# Antibody mutations against a DUF4325 domain

A phenylalanine, flanked along its strand by two lysines, marked this site on the DUF4325 domain-containing protein from Flavobacteriales. All structures and binding effects described here were computed, and none was measured.

Target sequence: MEINLGDFKNSYSSVFTGRPQGKLARQKLNLDKIDNSSEVIYVIIPDGVSSINPSFFLGLFFDSYKKLKDKFNTKYKFKFLSNNPETINVLQENINDALRNAHNSVNVDFNNLFKL

Starting antibody Fv: VH: QVQLVQSGGEVKKPGASVKVSCKASGYTPGFTNTSWVRQAPGQGLEWMGWIQSGFGTTNYEQKFQGRVTMTTDTSTGTAYMELRSLTSDDTAVYYCARGSDTGGIVWFFDALDVWGQGTTVTVSS VL: DIQLTQSPDSLAVSLGERATINCKSSQSTTSPFITIYDLAWYQQKPGQPPKLLIYWRYRRASGVPDRFSGSGSGTDFTLTISSLQAEDVAVYYCQQEYQNIYTFGGGTKVDIK

Predicted structure:
């Protein structure tokens, strides 16, 4: 299955911003249901996107990461249509920074749960 | 420099198992994966599966499902591949290779950029 | 699962001449850009492990000479060696990842004519 993030950006902008926009995209895509399936999802970042705000990304994918944990990277595969290597590097850093924050939040919760 | 150093060659009888080790040097701990690829004499490359460090998540090619077990020891930076119920068709060079160099949770680089030297496994009666 | 068909099975090219290797994916999706983004090329010399040359359709791996280039669209991909050197005698493999499964082409042997 493919998801084109271009469907969820402002046509005037090269940037995905805002946690409300991310949560709205999650609802429209029904990712809660998709996360229960075995289907691999290709997330397409179209040409002309220059950055992905961490709040938008986490609005869209935090609940998927929290549920899937170690299975997240086999469930969601990110593909970049840009031909500019520097743009691709920026987009990859945006996604990894957002997911590092999600990973740290989940690990802190586990540590608190096992306070002995 | 990341280098992958594999265990030495082995001779096995049909029905036995083999366990090959793959030790990383210059390794940075993280969520990198290790693929195992074999090559029978005079043949092409055959992907067997991968294991992700840290989580221990595995993904096996269907042909090997049920016969292969991949594990890691993160304290030593070593990956292992065990192939059971060997036949003469399993005679091959077995390579380990790394598929991610980002250090991040998500893979954006789906090619194998660092390869071990290979381990020859010979299955004969 | 996908299949990768390489052609030719072997070729001989004079030193300094262009070598061209083709790889065709059986991926029949209506979305060819997934296929394009997952293709890699490897070089294997006798008695050595494979070496990554090209990844992510057109990017040269670190230390790979600029005489090696990748191209292609849809399901048809090409590795080009613009000026063959003696050290380029090897077998070349394409490889694709799709749905967490890695697939290799059958290989193309390149020799000096």
């Amino acid at each position: 299955m493919e998801i084109n993030l271009g469907d969820f950006k402002n046509s005037y902008s090269s940037v995905f911003t805002g946690r409300p926009q991310g949560k709205l995209a999650r609802q429209k895509l029904n990712l809660d249901k998709i996360d229960n399936s075995s289907e691999v999802i290709y997330v397409i970042i179209p040409d002309g996107v220059s950055s992905i705000n961490p709040s938008f990304f986490l609005g869209l994918f935090f609940d998927s990461y929290k549920k899937l944990k170690d299975k997240f990277n086999t469930k969601y595969k990110f593909k970049f249509l840009s031909n500019n290597p520097e743009t691709i590097n920026v987009l990859q850093e945006n996604i990894n920074d957002a997911l590092r924050n999600a990973h740290n939040s989940v690990n802190v919760d586990f540590n608190n749960l096992f306070k002995l | 420099q990341v280098q992958l150093v594999q265990s030495g060659g082995e001779v096995k009888k049909p029905g036995a198992s083999v366990k090959v080790s793959c030790k990383a040097s210059g390794y940075t701990p993280g969520f990198t994966n290790t693929s195992w690829v074999r090559q029978a004499p005079g043949q092409g490359l055959e992907w067997m599966g991968w294991i992700q460090s840290g989580f221990g998540t595995t993904n096996y090619e269907q042909k090997f499902q049920g016969r292969v077990t991949m594990t890691t020891d993160t304290s030593t930076g070593t990956a292992y591949m065990e192939l059971r119920s060997l036949t003469s068709d399993d005679t091959a060079v077995y390579y380990c290779a790394r598929g991610s160099d980002t250090g991040g949770i998500v893979w954006f680089f789906d090619a194998l950029d660092v390869w071990g030297q290979g381990t020859t496994v010979t299955v004969s009666s | 699962d996908i299949q990768l068909t390489q052609s030719p099975d072997s070729l001989a090219v004079s030193l300094g001449e262009r070598a061209t290797i083709n790889c065709k994916s059986s991926q029949s999706t209506t979305s060819p850009f997934i296929t394009i983004y997952d293709l890699a090329w490897y070089q294997q010399k006798p008695g050595q492990p494979p070496k990554l040359l090209i990844y992510w359709r057109y990017r040269r791996a670190s230390g790979v000479p600029d005489r090696f280039s990748g191209s292609g669209s849809g399901t048809d991909f090409t590795l080009t060696i613009s000026s063959l050197q003696a050290e380029d005698v090897a077998v070349y493999y394409c490889q694709q990842e799709y749905q967490n499964i890695y697939t290799f082409g059958g290989g193309t042997k390149v020799d000096i004519k």

Heavy- and light-chain residues carry the prefixes H: and L:, and target residues carry none. Numbering is sequential along each chain.

At the start, CDR-H3 reached that phenylalanine, Phe78, with H:Val106 and H:Phe108. Its flanking Lys77 and Lys79 formed salt bridges with H:Asp110, L:Glu97 and L:Asp38, while CDR-H2 lay near Asp70 and Asn73. Each candidate was compared with its parent, the best design up to that point.

## H:Phe55Ile, H:Thr102Ile and L:Glu97Trp

The modelled interaction became much weaker. In the parent, H:Phe55 of CDR-H2 packed against Asp70 and His103, H:Thr102 only grazed Asn96, and L:Glu97 of CDR-L3 paired with Lys77. The candidate could not be placed reliably on the target. Losing the ring or the salt bridge may have mattered, but the effects could not be separated.

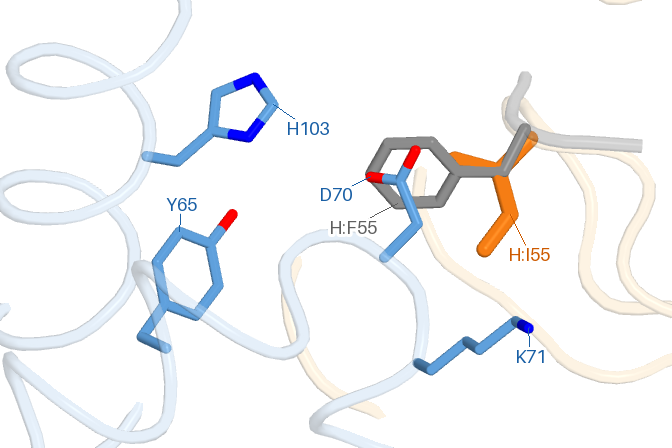
H:Phe55Ile near Asp70 and His103, with the old side chain gray, the new one orange and target residues blue. The close-ups each come from a single predicted structure, whose polar contacts are dashed; a bond that most other predictions lack is treated as absent in the text.

## H:Gln52Leu, H:Ile105Tyr and L:Ser31Asn

Predicted affinity was higher, and this candidate became the parent. In CDR-H2, H:Leu52 traded a hydrogen bond to Asn73 for packing against Asp70, Lys71 and Thr74. In CDR-H3, H:Tyr105 kept Leu99 and His103 and added Arg100, giving up Tyr65 and a backbone hydrogen bond to Asn73. L:Asn31 rested against Glu2, where serine had hydrogen-bonded.

The pose shifted, bringing H:Phe31 onto Lys69 and Asp70 and H:Phe55 onto Lys69. H:Asp110 lost Lys77, and H:Phe108 lost Asn96. Broader packing plausibly outweighed the lost polar contacts, though no single mutation could be credited.

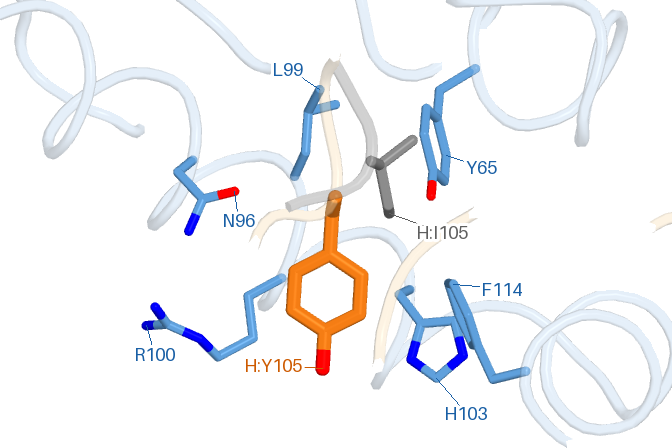
H:Ile105Tyr beside Leu99, Arg100 and His103.

## H:Gly30Asn, H:Phe55His and H:Phe108Val

This combination was computed to be strongly unfavorable. H:Phe108 had lain among Phe78, Phe80, Gln92 and Ile95, whereas valine held none of them. H:His55 touched Asp70 and Lys71 but lost the Lys69 contact and a backbone hydrogen bond to Asp70. H:Asn30, like glycine, made no lasting contact. The pose moved, and H:Val106 left Phe78. Emptying the hydrophobic patch was a likely contributor.

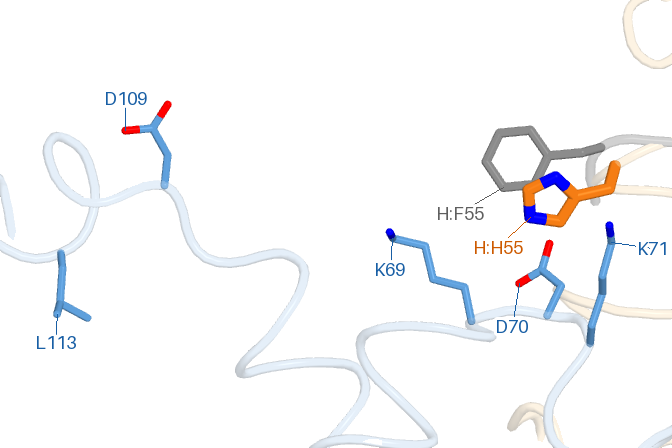
H:Phe55His near Lys69, Asp70 and Lys71.

## H:Gly30Trp, L:Glu97Asp and L:Gln99Phe

Predicted affinity fell sharply, and no dependable pose emerged. L:Glu97 had bridged to Lys77, which the shorter aspartate might not reach. L:Gln99 had bonded to Tyr42 through its backbone, and H:Gly30 had no stable contact. New bulk at either position could also have interfered.

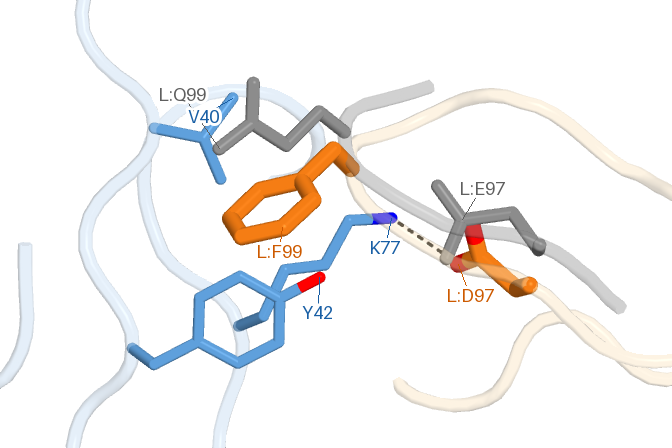
L:Gln99Phe and L:Glu97Asp with Val40, Tyr42 and Lys77.

## H:Thr57Tyr

On its own, this mutation greatly weakened the modelled interaction. H:Thr57 of CDR-H2 had packed against Lys71, but with tyrosine the complex was left uncertain. A large ring may not fit beside this target loop.

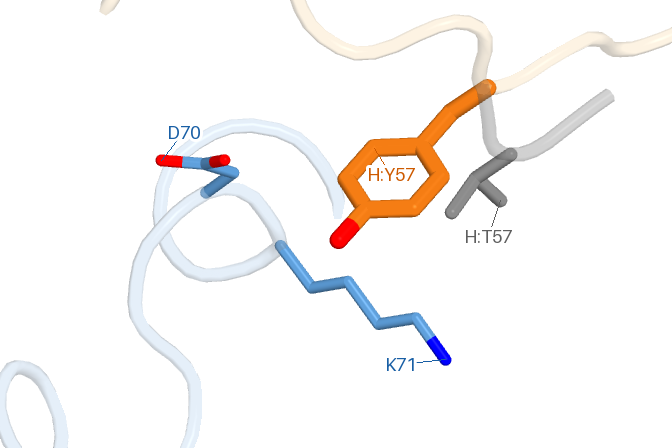
H:Thr57Tyr next to Asp70 and Lys71.

## H:Phe31Gln

Predicted affinity was far lower. The CDR-H1 phenylalanine had covered Lys69 and Asp70, while glutamine merely brushed Asn73. H:Leu52 also lost Lys71 and Thr74. The ring apparently offered a flat surface that helped seat the neighboring CDR-H2 as well.

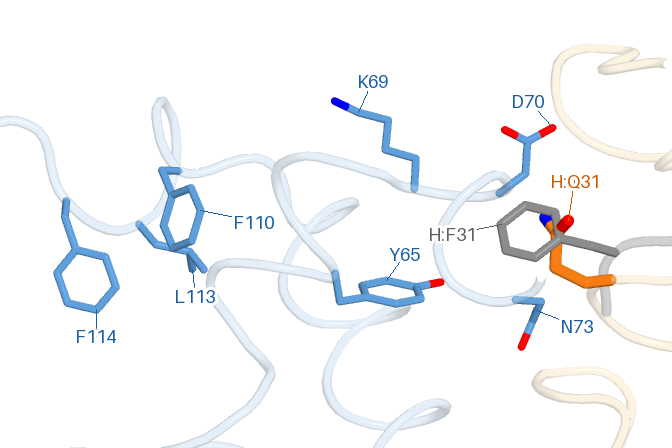
H:Phe31Gln near Lys69, Asp70 and Asn73.

## H:Gly30Lys, H:Gly54Val and H:Val106Ser

Together these were computed to be highly unfavorable. H:Lys30 gained His103, and H:Val54 packed against Asp70, which glycine had scarcely met. However, H:Val106 had nestled among Phe78, Ile95, Asn96 and Leu99, and serine only skimmed Asn73 and Asn96. H:Phe31 lost Lys69 too. A small polar group probably suited that greasy surface poorly.

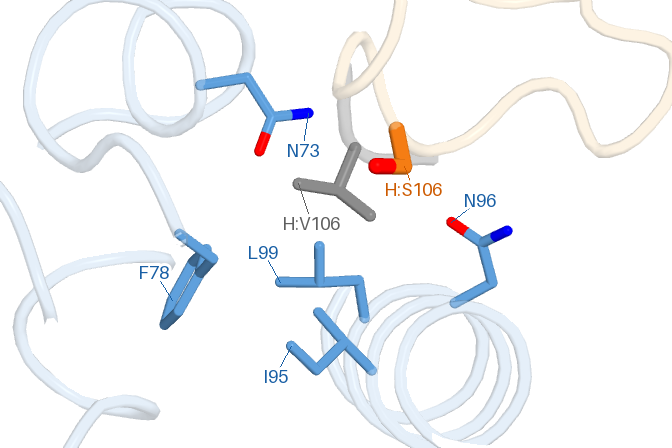
H:Val106Ser among Phe78, Ile95, Asn96 and Leu99.

## H:Phe31Asp, L:Tyr37Lys and L:Arg57Ala

The modelled interaction got weaker. H:Asp31 lost Lys69 and remained against Asp70, putting like charges together. L:Tyr37 of CDR-L1 had packed on Lys79 and Phe80 and hydrogen-bonded to the backbone of Phe80 and Leu81, whereas lysine barely reached Asn83. Neither L:Arg57 nor its replacement engaged the target steadily. The loss of H:Phe31 was a plausible cause, given the glutamine result.

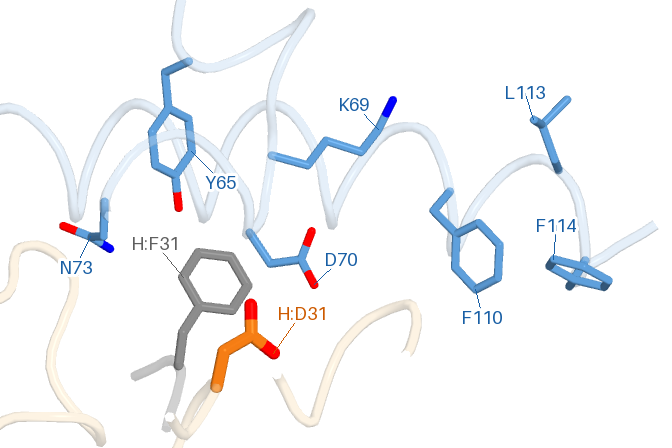
H:Phe31Asp near Lys69 and Asp70.

## H:Phe55Tyr

Adding one hydroxyl lowered predicted affinity substantially. H:Tyr55 kept the Lys69 packing and the backbone bond to Asp70, and added a hydrogen bond to Lys69 and packing against Asp70. Meanwhile H:Phe31 lost Lys69. The rings may have competed for that lysine, but the contacts did not explain so large a decline.

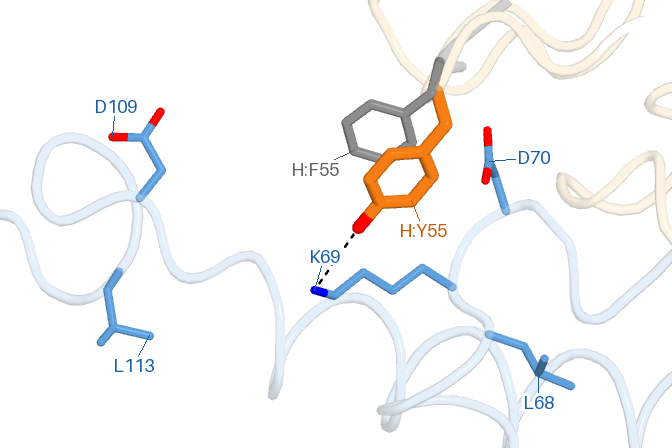
H:Phe55Tyr beside Lys69 and Asp70.

## L:Tyr37Ala

Predicted affinity was essentially unchanged, and the parent was kept. Alanine gave up the packing on Lys79 and Phe80 and the hydrogen bonds to the target backbone. Those contacts, extensive as they looked, seemed to bring little net benefit.

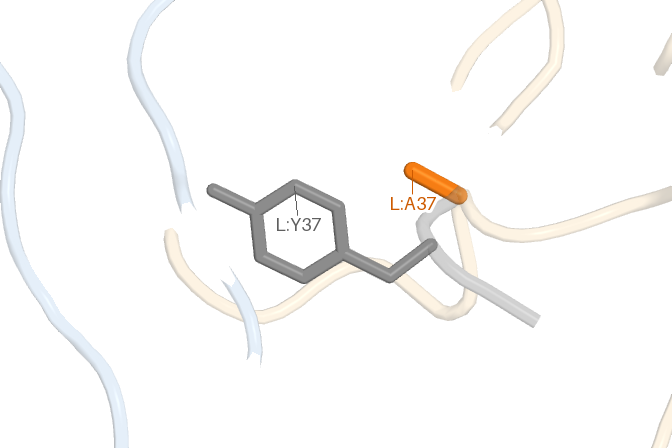
L:Tyr37Ala, with the old binder laid onto the new pose and no target residue close enough to draw.

## H:Phe31Arg, H:Trp107Gln and H:Phe108Tyr

A much weaker modelled interaction followed. H:Arg31 kept Asp70 but lost Lys69. H:Trp107 had packed against Asn73 and bonded to it through the backbone, while glutamine only grazed Asn96. H:Tyr108 left the hydrophobic patch, retaining a faint touch on Gln92. The pose shifted, and H:Phe55 lost its bond to Asp70. Greater polarity at any of these aromatic positions could have contributed.

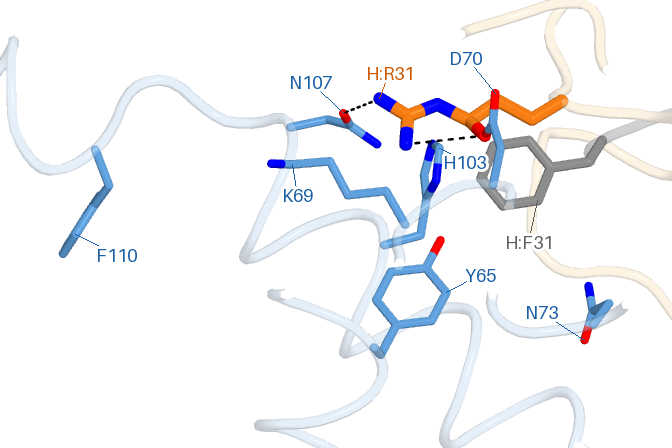
H:Phe31Arg near Lys69, Asp70 and Asn73.

## L:Trp56Phe

The computed effect was about neutral, so the mutation was not retained. The CDR-L2 tryptophan had only just reached Gln92. Phenylalanine packed against Ile88, and H:Asp110 regained Lys77. Either ring appeared acceptable here.

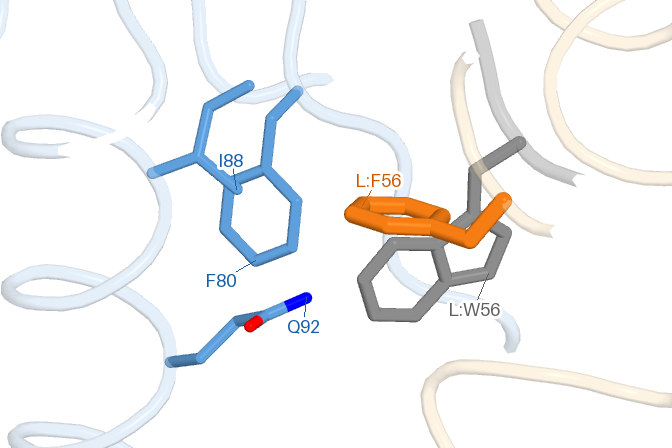
L:Trp56Phe near Phe80, Ile88 and Gln92.

## H:Trp107Leu, L:Ile34Val and L:Arg57Gly

Predicted affinity dropped steeply, with no trustworthy pose. H:Trp107 had held Asn73, L:Ile34 had rested on Tyr42, and L:Arg57 had no persistent partner. Smaller side chains may have loosened the packing, or glycine may have unsettled CDR-L2.

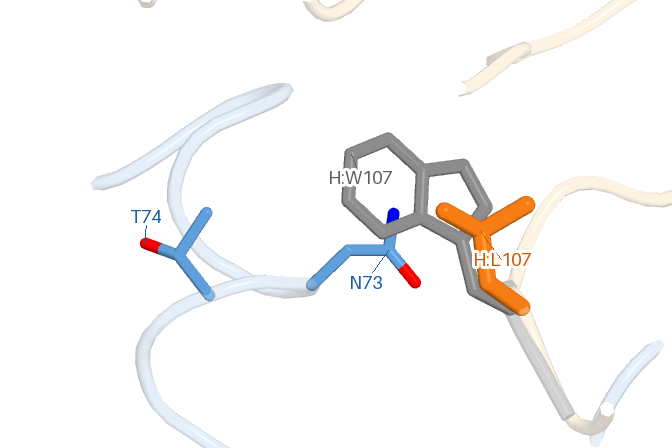
H:Trp107Leu beside Asn73 and Thr74.

## H:Gly30Glu, H:Tyr105Asp and L:Asp38Val

These mutations were computed to be very unfavorable, and the binding position became uncertain. They removed the ring lying against Leu99, Arg100 and His103 and the carboxylate paired with Lys79. They also added a charge at H:Gly30, which had no lasting contact. Any of these changes might have been costly.

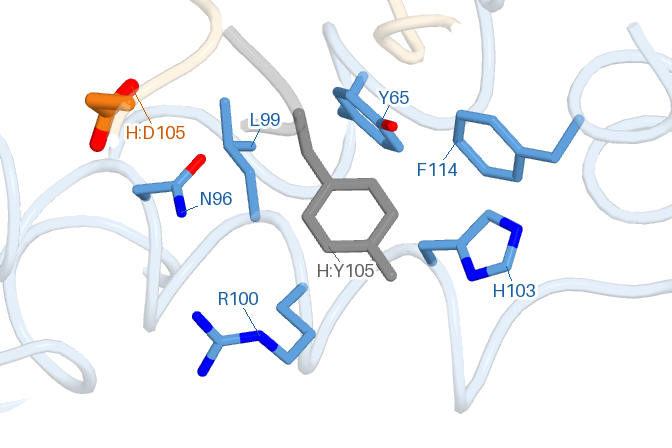
H:Tyr105Asp near Leu99, Arg100 and His103, with the variant laid onto the earlier design's pose.

## L:Tyr37Arg

The modelled interaction got stronger, and the mutation was kept. Arginine made no steady contact, surrendering the tyrosine's hold on Lys79, Phe80 and Leu81, and L:Phe33 also left Leu81. Elsewhere, H:Phe31 gained the target's Val106, framework H:Thr74 met Phe110, and L:Arg59 met Pro85. Because alanine had been neutral, removing tyrosine could not alone explain the gain. The benefit was probably indirect, and its cause remained unclear.

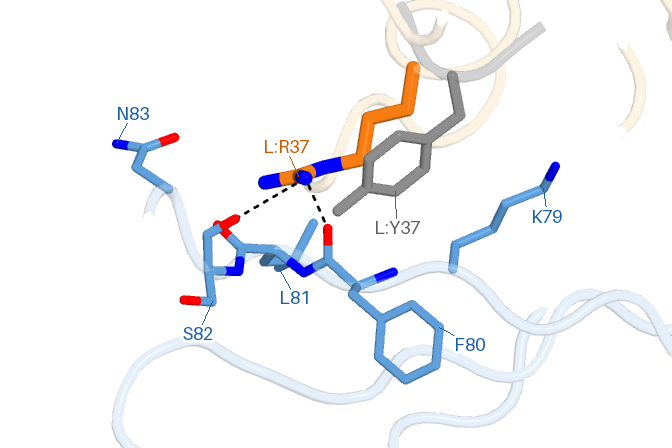
L:Tyr37Arg near Lys79, Phe80 and Leu81.

## The resulting design

The best design carried H:Gln52Leu, H:Ile105Tyr, L:Ser31Asn and L:Tyr37Arg. Its predicted affinity was far higher than at the start, and its interface was modelled with confidence.

Final sequence: VH: QVQLVQSGGEVKKPGASVKVSCKASGYTPGFTNTSWVRQAPGQGLEWMGWILSGFGTTNYEQKFQGRVTMTTDTSTGTAYMELRSLTSDDTAVYYCARGSDTGGYVWFFDALDVWGQGTTVTVSS VL: DIQLTQSPDSLAVSLGERATINCKSSQSTTNPFITIRDLAWYQQKPGQPPKLLIYWRYRRASGVPDRFSGSGSGTDFTLTISSLQAEDVAVYYCQQEYQNIYTFGGGTKVDIK

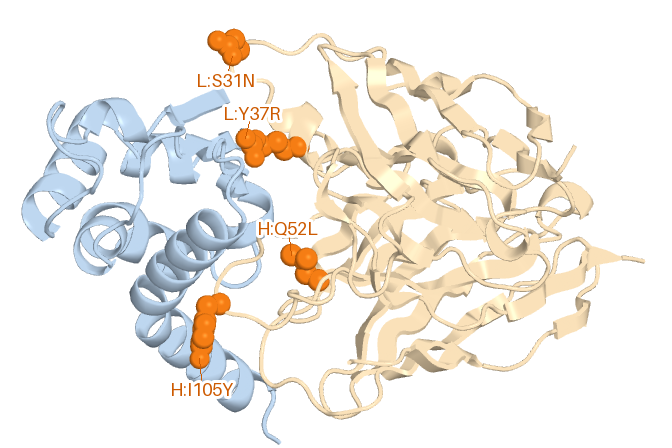
The final complex, with the target pale blue, the binder pale orange and side chains differing from the start as orange spheres.

## What the predictions favored

The clearest preferences lay beside the Lys69–Lys71 loop, where single mutations supported H:Phe31, H:Phe55 and a compact H:Thr57. In the final model, both rings also reached Phe110.

Combined mutations pointed, less directly, to hydrophobic H:Val106 and H:Phe108 against Phe78 and Ile95, and to H:Trp107 at Asn73. They also supported H:Tyr105 along Arg100 and His103, H:Leu52 at Thr74, and the acidic L:Glu97 and L:Asp38 opposite Lys77 and Lys79. The light chain had some latitude: L:Trp56 tolerated phenylalanine, and arginine was preferred to L:Tyr37 despite making no steady contact.

The predictions argued against polar replacements for H:Phe31, a hydroxyl on H:Phe55 and a bulky ring in place of H:Thr57. More tentatively, they disfavored shrinking the hydrophobic CDR-H3 side chains or making them more polar, and disturbing the light-chain salt bridges.